Scientist: The target is the dinitrogenase iron-molybdenum cofactor biosynthesis protein from Methanomicrobiales.

Target sequence: MRICITSKGTDPQDPVEERFGRSPYFLIIDQKTGKWTAVTNPVAADVGGVGPRAAQLLVDNDVSVVITGNVGGNARTALESAGIDVFLVREAATAASAYELYQKGSLQPLF

Starting nanobody: QVQLVESGGGLVQAGGSLRLSCVVSGSISSLGFVGWYRQAPGKQRELVAAILSNDATDYVDSVKGRFTISKDNAKKTVYLQMNSLKPEDTADYFCNLLVTRGEIIDVWGQGTQVTVSS

Backbone model:
């Protein structure tokens, strides 16, 4: 299973980015291997529709779960329709710490 | 090398229907994200409806229940069925193709005008 955390940088120790669609990076961890991959978000600066376009990027990266600070209404609908589960994090400083909270069952699902 | 051509726009009375088509041509193996956007004079371009590569769909609230996006992968064509049209739907409608698997392709059509008279 591949899990995405929205991040301000490319390192798992970089800060979580609260915004989904305009996140500069998506950090993806493969649960089986423990390997992190950083993906630059090419739609972060787009004029509109960033949430659904970012959801397409997650689909193309075989992501099943996204951990982020907030999700706008259109992004939520796109992620839900795509079968991607969303967990909200407010307290984690880094992508790695957000992932640890998810593994412990400490994050709340958005839907 | 990849081109999008919209068609199906025109003048229609309020309550009427139109079907927009976006035909994708060029060197692609499959459709990725396709979105229909609209832009009224003096306003920002907004996403109206989207269909993702896995067939997930999304709509802006103002068109839910009235507009339907669909695709035909064999024809490389994406449709926007617009029912119960209102004057506020008057805009230039654009399709956008985004492919992110492999080399990034992000292309726009030239648009088709939809005018809804009261």
């Amino acid at each position: 299973m591949r899990i995405c955390i929205t991040s301000k940088g490319t390192d798992p120790q970089d800060p979580v980015e609260e915004r989904f669609g305009r996140s500069p990076y998506f950090l993806i961890i493969d649960q089986k291997t423990g390997k992190w991959t950083a993906v630059t978000n090419p739609v972060a600066a787009d004029v509109g529709g960033v949430g659904p376009r970012a959801a397409q990027l997650l689909v193309d990266n075989d992501v099943s779960v996204v951990i982020t600070g907030n999700v706008g209404g259109n992004a939520r609908t796109a992620l839900e329709s795509a079968g991607i589960d969303v967990f909200l994090v407010r307290e984690a400083a880094t992508a790695a710490s957000a992932y640890e909270l998810y593994q412990k069952g400490s994050l709340q699902p958005l839907f | 090398q990849v081109q999008l051509v919209e068609s199906g726009g025109g003048l229609v009375q309020a309550g009427g229907s139109l079907r927009l088509s976006c035909v994708v041509s060029g060197s692609i193996s499959s459709l990725g994200f396709v979105g229909w956007y609209r832009q009224a004079p003096g306003k920002q371009r907004e996403l109206v409806a989207a269909i993702l590569s896995n067939d997930a769909t999304d709509y802006v609230d103002s068109v839910k229940g009235r507009f339907t996006i669909s695709k035909d992968n064999a024809k490389k064509t994406v449709y926007l069925q617009m029912n119960s049209l209102k004057p506020e739907d008057t805009a230039d409608y654009f399709c956008n193709l985004l492919v992110t698997r492999g080399e990034i392709i992000d292309v726009w059509g030239q648009g088709t005008q939809v005018t809804v008279s009261s």

Colleague: Every structure and binding outcome here is a computed prediction, not a measurement.

Scientist: The first step changes the binder by p.Gly32Arg + p.Thr100Val + p.Asp106Leu. Gly32 in CDR1 grazes target Gln56. In CDR3, Thr100 touches target Leu57 and hydrogen-bonds to Asp60, while Asp106 forms a salt bridge with target Arg53, near the like-charged Asp46. Keep it or drop it?

Colleague: Drop it; predicted binding suffers badly, and no reliable pose emerges. Removing two polar partners of charged target residues may be responsible, though the replacements can't be separated.

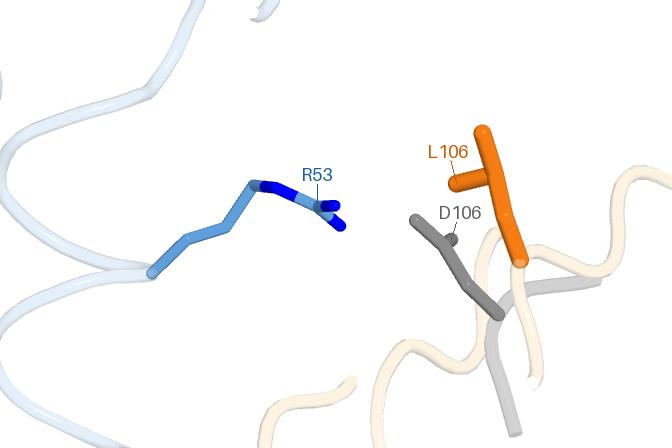
Close-up of p.Asp106Leu by target Arg53, overlaid on the earlier pose, with the old side chain gray, the new one orange and the target blue. Each close-up shows one of several predicted models, with close polar atoms joined by dashes; some don't hold up in repeat predictions, and the text doesn't count them.

Scientist: Next is p.Leu98Tyr + p.Thr100Gly. Leu98 in CDR3 rests on target Val43 and Arg53, and Thr100 on target Leu57 and Asp60. I claim this binds about as well as the start. True or false?

Colleague: False; it is predicted to bind worse. Tyr98 adds target Pro42, but Gly100 has only a backbone hydrogen bond to target Asp60. Binder Asn96 and Ile104 also lose their holds on target Arg53 and Pro42. Those losses probably outweigh the gain.

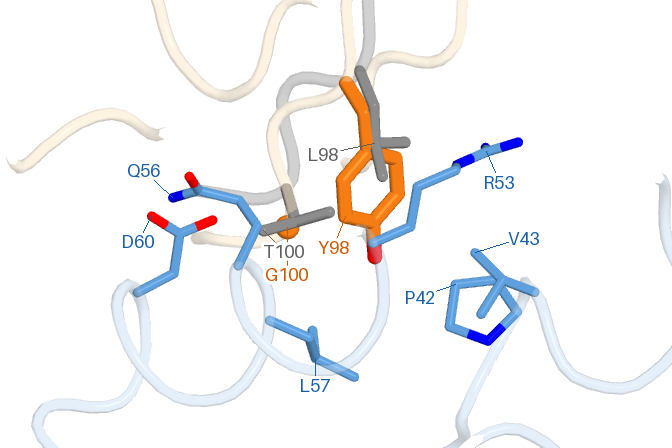
The replacements p.Leu98Tyr + p.Thr100Gly among target Pro42, Val43, Arg53, Leu57 and Asp60.

Scientist: Take p.Phe33Leu + p.Leu98Tyr + p.Arg101Val. Phe33 in CDR1 lies against target Pro52, Arg53 and Gln56, and Leu98 against target Val43 and Arg53. Arg101 in CDR3 holds target Asp60 by a salt bridge and a hydrogen bond. Does binding rise?

Colleague: Yes, predicted binding rises, and this becomes the working design. Leu33 keeps the same three partners, Tyr98 leans on target Arg53, and Val101 simply touches target Asp60. That salt bridge seems dispensable, but the contacts don't explain the gain.

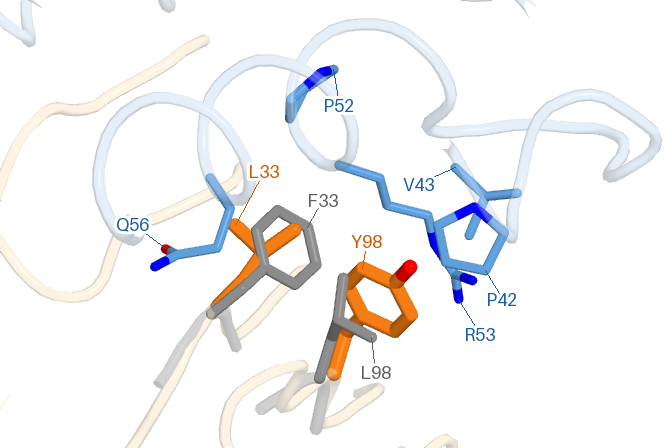
View of p.Phe33Leu + p.Leu98Tyr with target Pro52, Arg53 and Gln56.

Scientist: With Leu33 against target Pro52, Arg53 and Gln56, is p.Leu33Asn worth synthesizing for tighter binding?

Colleague: No, it is expected to bind far worse, and its placement becomes uncertain. Asparagine is near leucine in size but polar, so this patch of helix probably needs a hydrophobic cover.

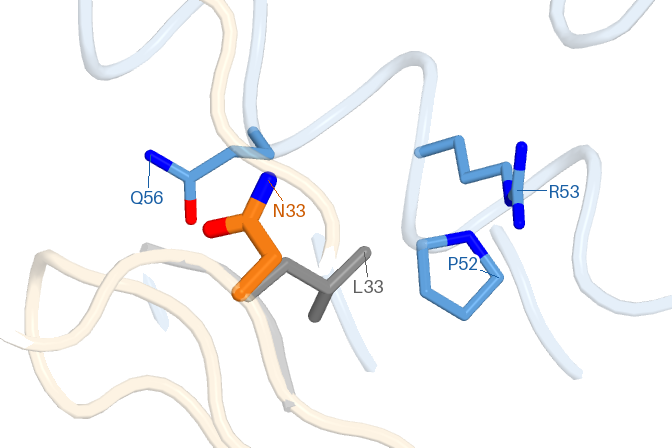
Overlay of p.Leu33Asn on the earlier pose, beside target Pro52, Arg53 and Gln56.

Scientist: Consider p.Leu52Thr + p.Asn96Tyr + p.Tyr98Val. Leu52 in CDR2 sits on target Ala55 and Gln56. Binder Asn96 hydrogen-bonds to target Arg53, which Tyr98 also touches. Does the variant bind more or less avidly?

Colleague: Far less avidly, by prediction, with no dependable pose. Disturbing two partners of that arginine while shrinking a hydrophobic contact could explain it, but no single replacement can be blamed.

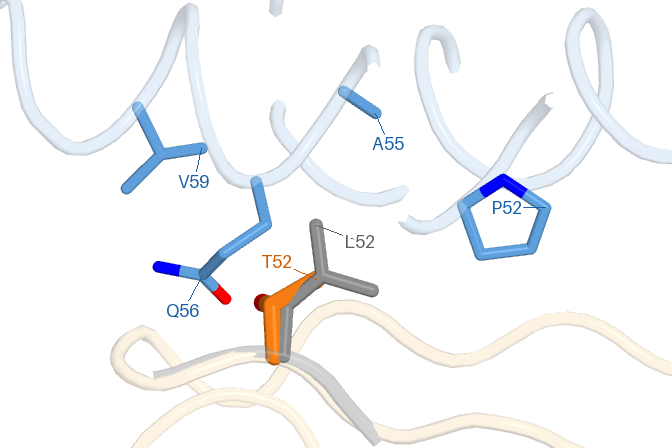
Overlay of p.Leu52Thr on the earlier pose, near target Pro52, Ala55, Gln56 and Val59.

Scientist: Would you keep p.Tyr98Arg + p.Thr100Leu + p.Asp106Gly? Binder Tyr98 and Asp106 both engage target Arg53, and Thr100 meets target Leu57 and Asp60.

Colleague: Drop it; modelled binding suffers greatly, and the complex can't be placed with confidence. Putting a positive charge beside target Arg53 while removing its salt bridge is a plausible cause.

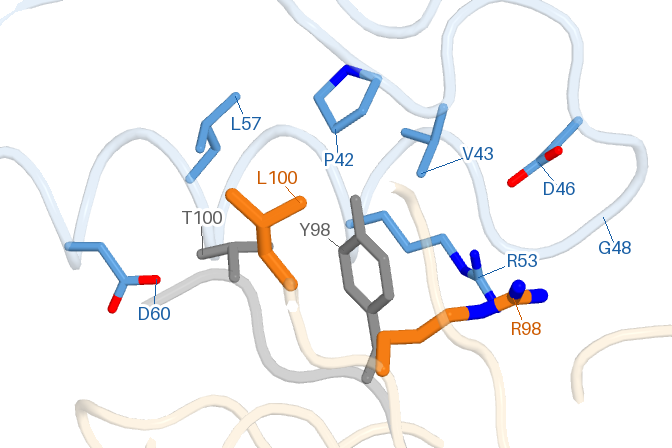
Overlay of p.Tyr98Arg + p.Thr100Leu on the earlier pose, with target Asp46, Arg53, Leu57 and Asp60.

Scientist: In p.Leu33Asn + p.Asn96Ser, the old leucine covers target Pro52, Arg53 and Gln56, and the old asparagine hydrogen-bonds to that arginine. True or false: it binds about as well as the working design?

Colleague: False; computed binding is far worse, without a trustworthy pose. Asn33 does similar harm alone, so all we learn of Ser96 is that it offers no rescue.

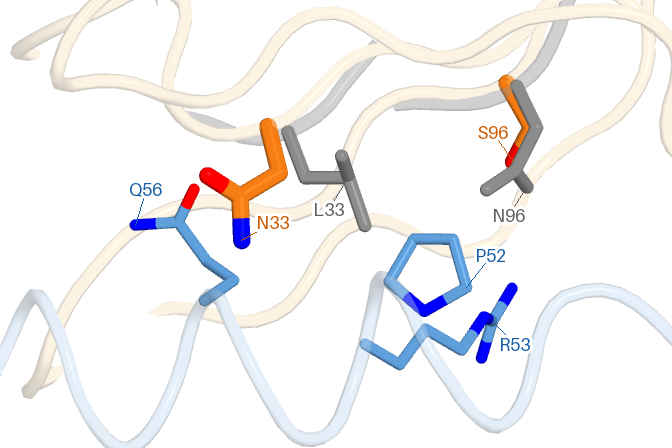
Overlay of p.Leu33Asn + p.Asn96Ser on the earlier pose, by target Pro52, Arg53 and Gln56.

Scientist: Does binding rise after p.Asn54His + p.Val101Glu? Asn54 in CDR2 touches target Val59, and Val101 touches target Asp60.

Colleague: No, it is predicted to fall steeply, leaving no clear binding arrangement. Glu101 may be repelled by target Asp60, or the larger His54 may fit poorly.

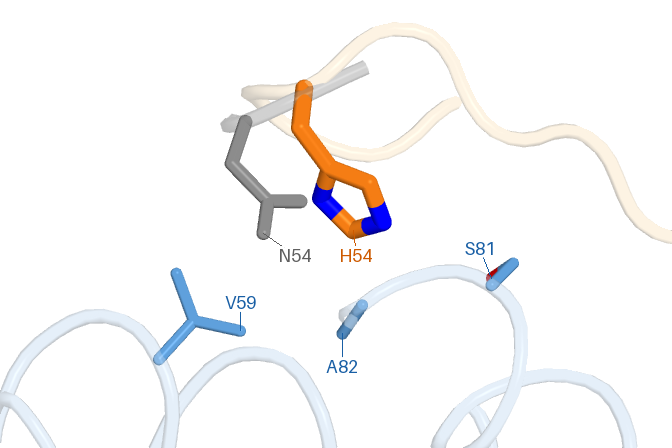
Close-up of p.Asn54His with target Val59, Ser81 and Ala82.

Scientist: Asp58 in CDR2 lies against target Asn74, Thr77 and Ala78. Is p.Asp58Phe worth making if I want tighter binding?

Colleague: Yes, likely; predicted binding improves, and Phe58 joins the working design. The ring contacts target Pro52, Asn74 and Thr77. This uncharged helical surface probably suits an aromatic ring better than a carboxylate, which is costly to pull out of water.

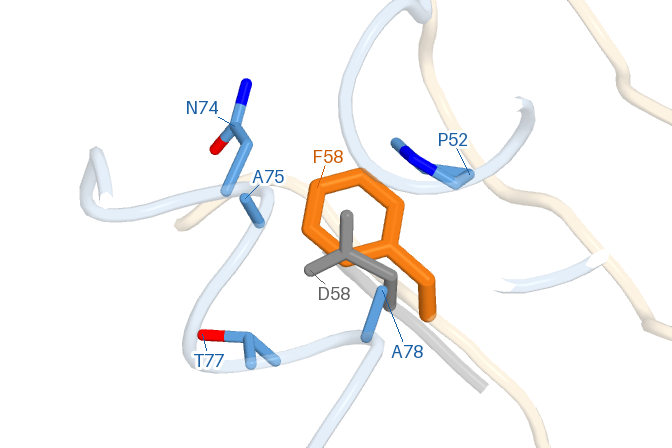
The replacement p.Asp58Phe amid target Pro52, Asn74, Thr77 and Ala78.

Scientist: Thr100 still touches target Leu57 and hydrogen-bonds to Asp60. After p.Thr100Ser, does the binder hold on more or less avidly?

Colleague: Less avidly, the prediction suggests. Ser100 only brushes target Pro42, Leu57 and Asp60. Binder Tyr98 gains target Val43, while framework Leu47 loses target Gly49. Threonine's methyl group may both supply packing and orient the hydroxyl for its hydrogen bond.

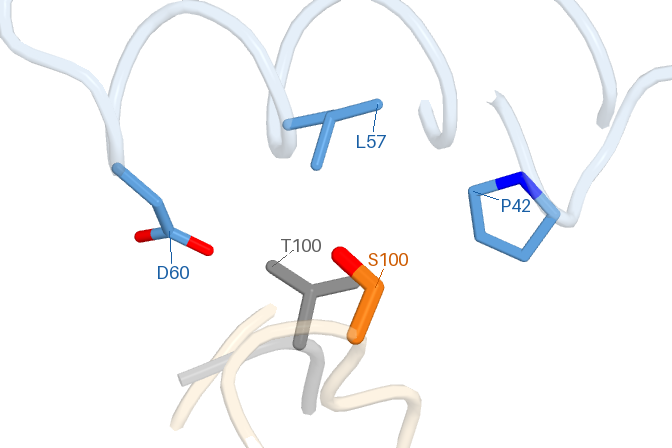
View of p.Thr100Ser beside target Pro42, Leu57 and Asp60.

Scientist: Ala50 in CDR2 has no consistent contact with the target. Keep p.Ala50Met or drop it?

Colleague: Drop it; binding is expected to suffer. Met50 reaches target Pro52, but binder Leu33 and Leu47 both lose that proline, and Leu47 also loses target Gly49. The long side chain seems to crowd out its neighbours.

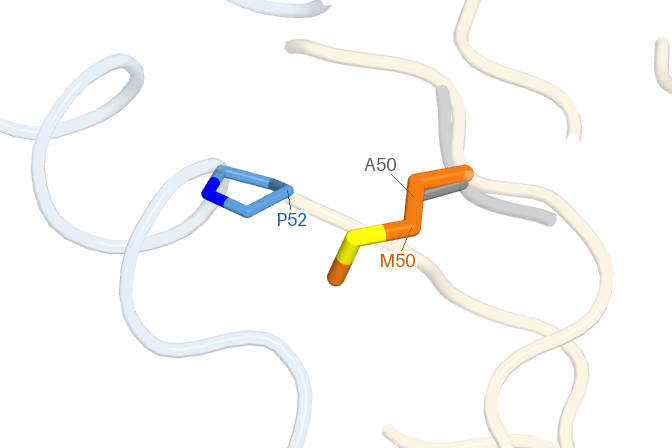
Close-up of p.Ala50Met with target Pro52.

Scientist: Now p.Ser53Thr + p.Ala56Arg, both in CDR2. Ser53 hydrogen-bonds to target Gln56 through backbone and side chain, and Ala56 rests on target Ser81 and Ala82. I claim binding stays about equal. True?

Colleague: False; modelled binding is worse. Thr53 keeps both bonds and adds packing against target Gln56, while Arg56 keeps its neighbours and bonds to the backbone of target Ser81. These contacts don't account for the decline.

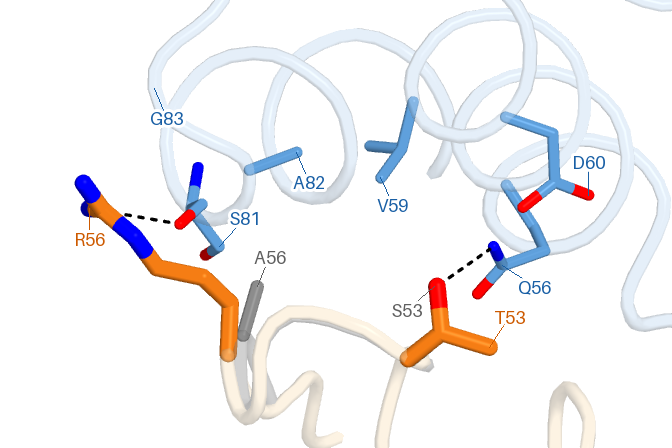
The replacements p.Ser53Thr + p.Ala56Arg near target Gln56, Ser81 and Ala82.

Scientist: Tell me whether binding rises after p.Leu52Phe + p.Val99Gly. Leu52 touches target Ala55 and Gln56, whereas Val99 in CDR3 makes no lasting contact.

Colleague: Yes, computed binding rises, and both enter the working design. Phe52 spreads across target Pro52, Ala55, Gln56, Ala78 and Ala82, while Gly99 stays off the interface. Binder Ser53 gains a hydrogen bond to target Asp60, and Asn54 one to the backbone of target Ala82, although binder Ala56 loses its packing. The small target alanines probably leave room for a ring, but Gly99 could contribute through loop shape.

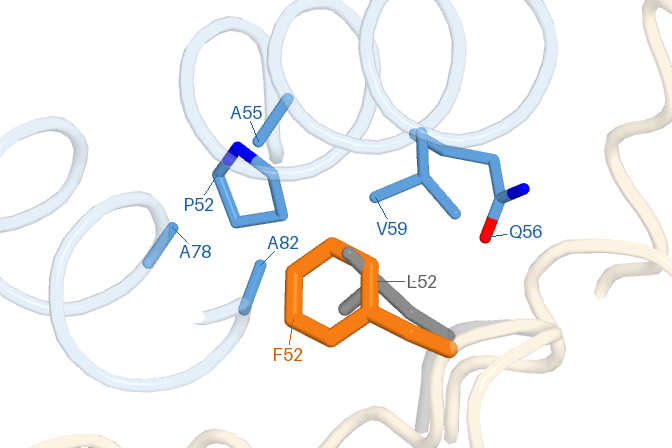
View of p.Leu52Phe against target Pro52, Ala55, Gln56, Ala78 and Ala82.

Scientist: Val34 in CDR1 has no regular partner on the target. Is p.Val34Thr worth synthesizing?

Colleague: Probably not; predicted binding looks unchanged, so valine stays. Thr34 finds no partner either, which likely explains the indifference.

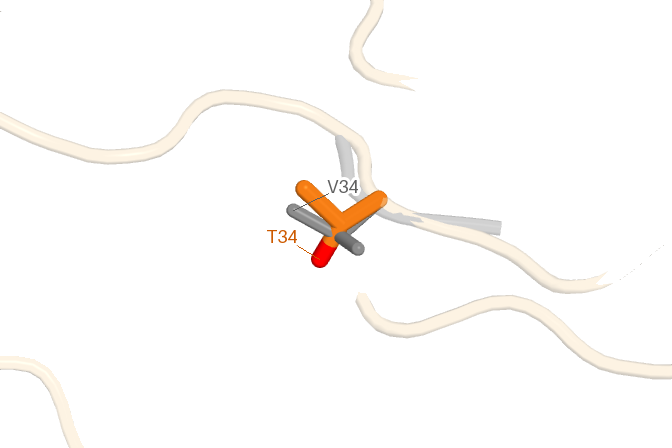
Close-up of p.Val34Thr, with no target residue near enough to draw.

Scientist: Take p.Ala56Gly + p.Thr100Gly + p.Ile105Leu. Ala56 now skims target Ser81 and Ala82, Thr100 engages target Leu57 and Asp60, and Ile105 in CDR3 has no stable contact. Is binding more or less avid?

Colleague: More avid, by prediction, and all three pass into the working design. Gly56 grazes target Ser81, Gly100 makes a backbone hydrogen bond to target Asp60, and Leu105 stays clear. Binder Ser53 loses its bond to that aspartate, but Tyr98 and Ile104 now cover target Leu57. That cover may be why Gly100 fares better than in the second step, though none of these replacements is tested alone.

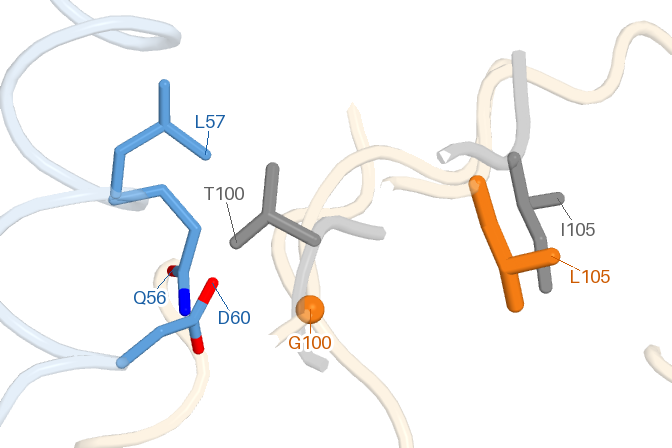
The replacements p.Thr100Gly + p.Ile105Leu with target Gln56, Leu57 and Asp60.

Scientist: Would you keep p.Phe52Asn + p.Asn54Met? Phe52 spans target Pro52, Ala55, Gln56, Ala78, Ser81 and Ala82. Binder Asn54 touches target Val59 and bonds to the backbone of Ala82.

Colleague: Drop it; predicted binding suffers severely. Asn52 hydrogen-bonds to target Ser81 but gives up the ring's packing. Met54 retains only target Val59, and binder Thr57 loses its backbone bond to target Ser81. New polar bonds apparently can't repay those losses.

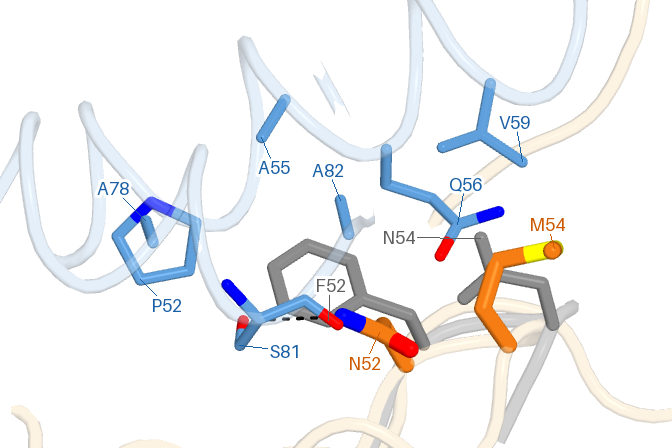
View of p.Phe52Asn + p.Asn54Met among target Ala55, Val59, Ala78, Ser81 and Ala82.

Scientist: In p.Phe52Tyr + p.Gly100His, the old ring fills that same patch, and the glycine's backbone bonds to target Asp60. True or false: binding is about equal?

Colleague: False; it is computed to be worse. Tyr52 keeps most of the packing and hydrogen-bonds to target Ser81 and the Ala78 backbone, but binder Thr57 loses its bond to that serine. His100 keeps the backbone bond and touches target Leu57, which binder Tyr98 and Ile104 both lose. Either newcomer may be displacing a more useful contact.

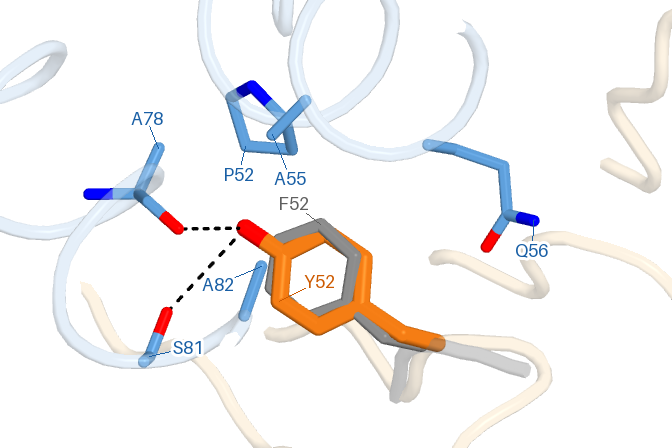
Close-up of p.Phe52Tyr with target Pro52, Ala55, Gln56, Ala78, Ser81 and Ala82.

Scientist: Does binding rise after p.Leu33Phe + p.Tyr98Leu, which restores two starting residues? Leu33 meets target Pro52, Arg53 and Gln56, and Tyr98 meets target Arg53 and Leu57.

Colleague: No, modelled binding falls sharply. Phe33 has the same partners, while Leu98 trades target Leu57 for Val43. Binder Asp106 comes close to the like-charged target Asp46, and Phe52 loses target Ser81. Leu33 and Tyr98, taken together, probably seat the binder better.

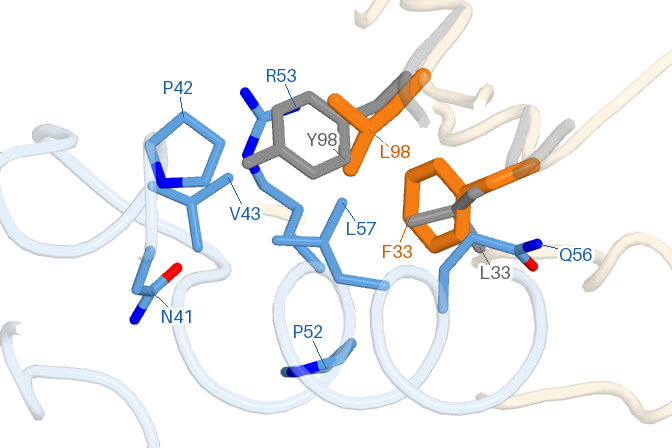
The replacements p.Leu33Phe + p.Tyr98Leu by target Val43, Pro52, Arg53, Gln56 and Leu57.

Scientist: Gly32 makes only glancing contact with target Gln56. Is p.Gly32Ala worth making?

Colleague: Probably not; predicted binding hardly shifts, so glycine stays. Ala32 touches that glutamine just as lightly, suggesting the added methyl has little to do.

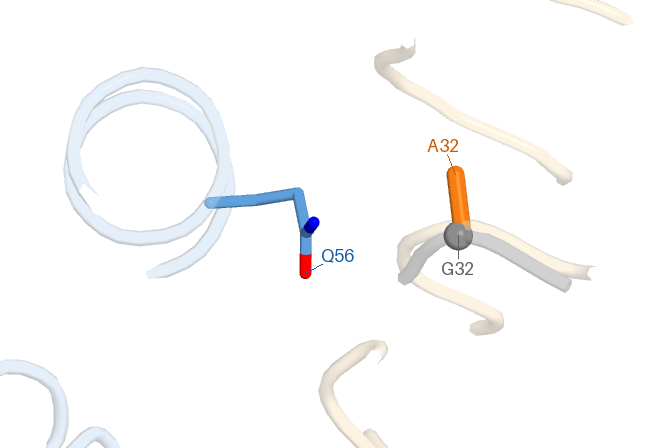
View of p.Gly32Ala beside target Gln56.

Scientist: Which design is best overall?

Colleague: The one carrying p.Phe33Leu + p.Leu52Phe + p.Ala56Gly + p.Asp58Phe + p.Leu98Tyr + p.Val99Gly + p.Thr100Gly + p.Arg101Val + p.Ile105Leu. It is predicted to bind far better than the start, with a confidently modelled interface.

Final sequence: QVQLVESGGGLVQAGGSLRLSCVVSGSISSLGLVGWYRQAPGKQRELVAAIFSNDGTFYVDSVKGRFTISKDNAKKTVYLQMNSLKPEDTADYFCNLYGGVGEILDVWGQGTQVTVSS

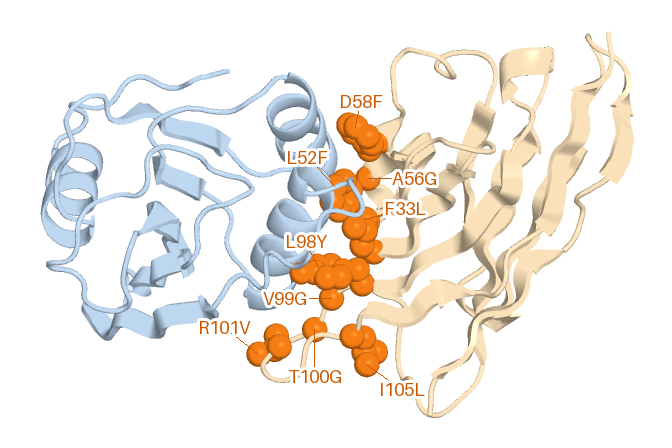
The whole final complex, with the target pale blue, the binder pale orange and side chains that differ from the start as orange spheres.

Scientist: What does this target want from a binder?

Colleague: The predictions favor hydrophobic cover on its helices: Leu33 over target Pro52, Arg53 and Gln56, Phe52 among target Ala55, Ala78 and Ala82, and Phe58 along target Pro52, Asn74 and Thr77. Framework Leu47 and Trp108 extend that cover to target Gly49 and Val47.

They also favor surrounding target Arg53 with the binder's Tyr98 ring, Asn96 hydrogen bond and Asp106 salt bridge. Binder Ser53, Asn54 and Thr57 supply hydrogen bonds to target Gln56, Ala82 and Ser81, respectively. Gly100 and Val101 appear sufficient at target Asp60 when Tyr98 and Ile104 cover target Leu57.

They disfavor asparagine at binder position 33 and, judging from combined replacements, small polar residues at 52, removal of Asp106, and like charges facing target Arg53 or Asp60. Added bulk that displaces existing contacts, as with Met50, also fares poorly, so a new contact has to be weighed against what its neighbours lose.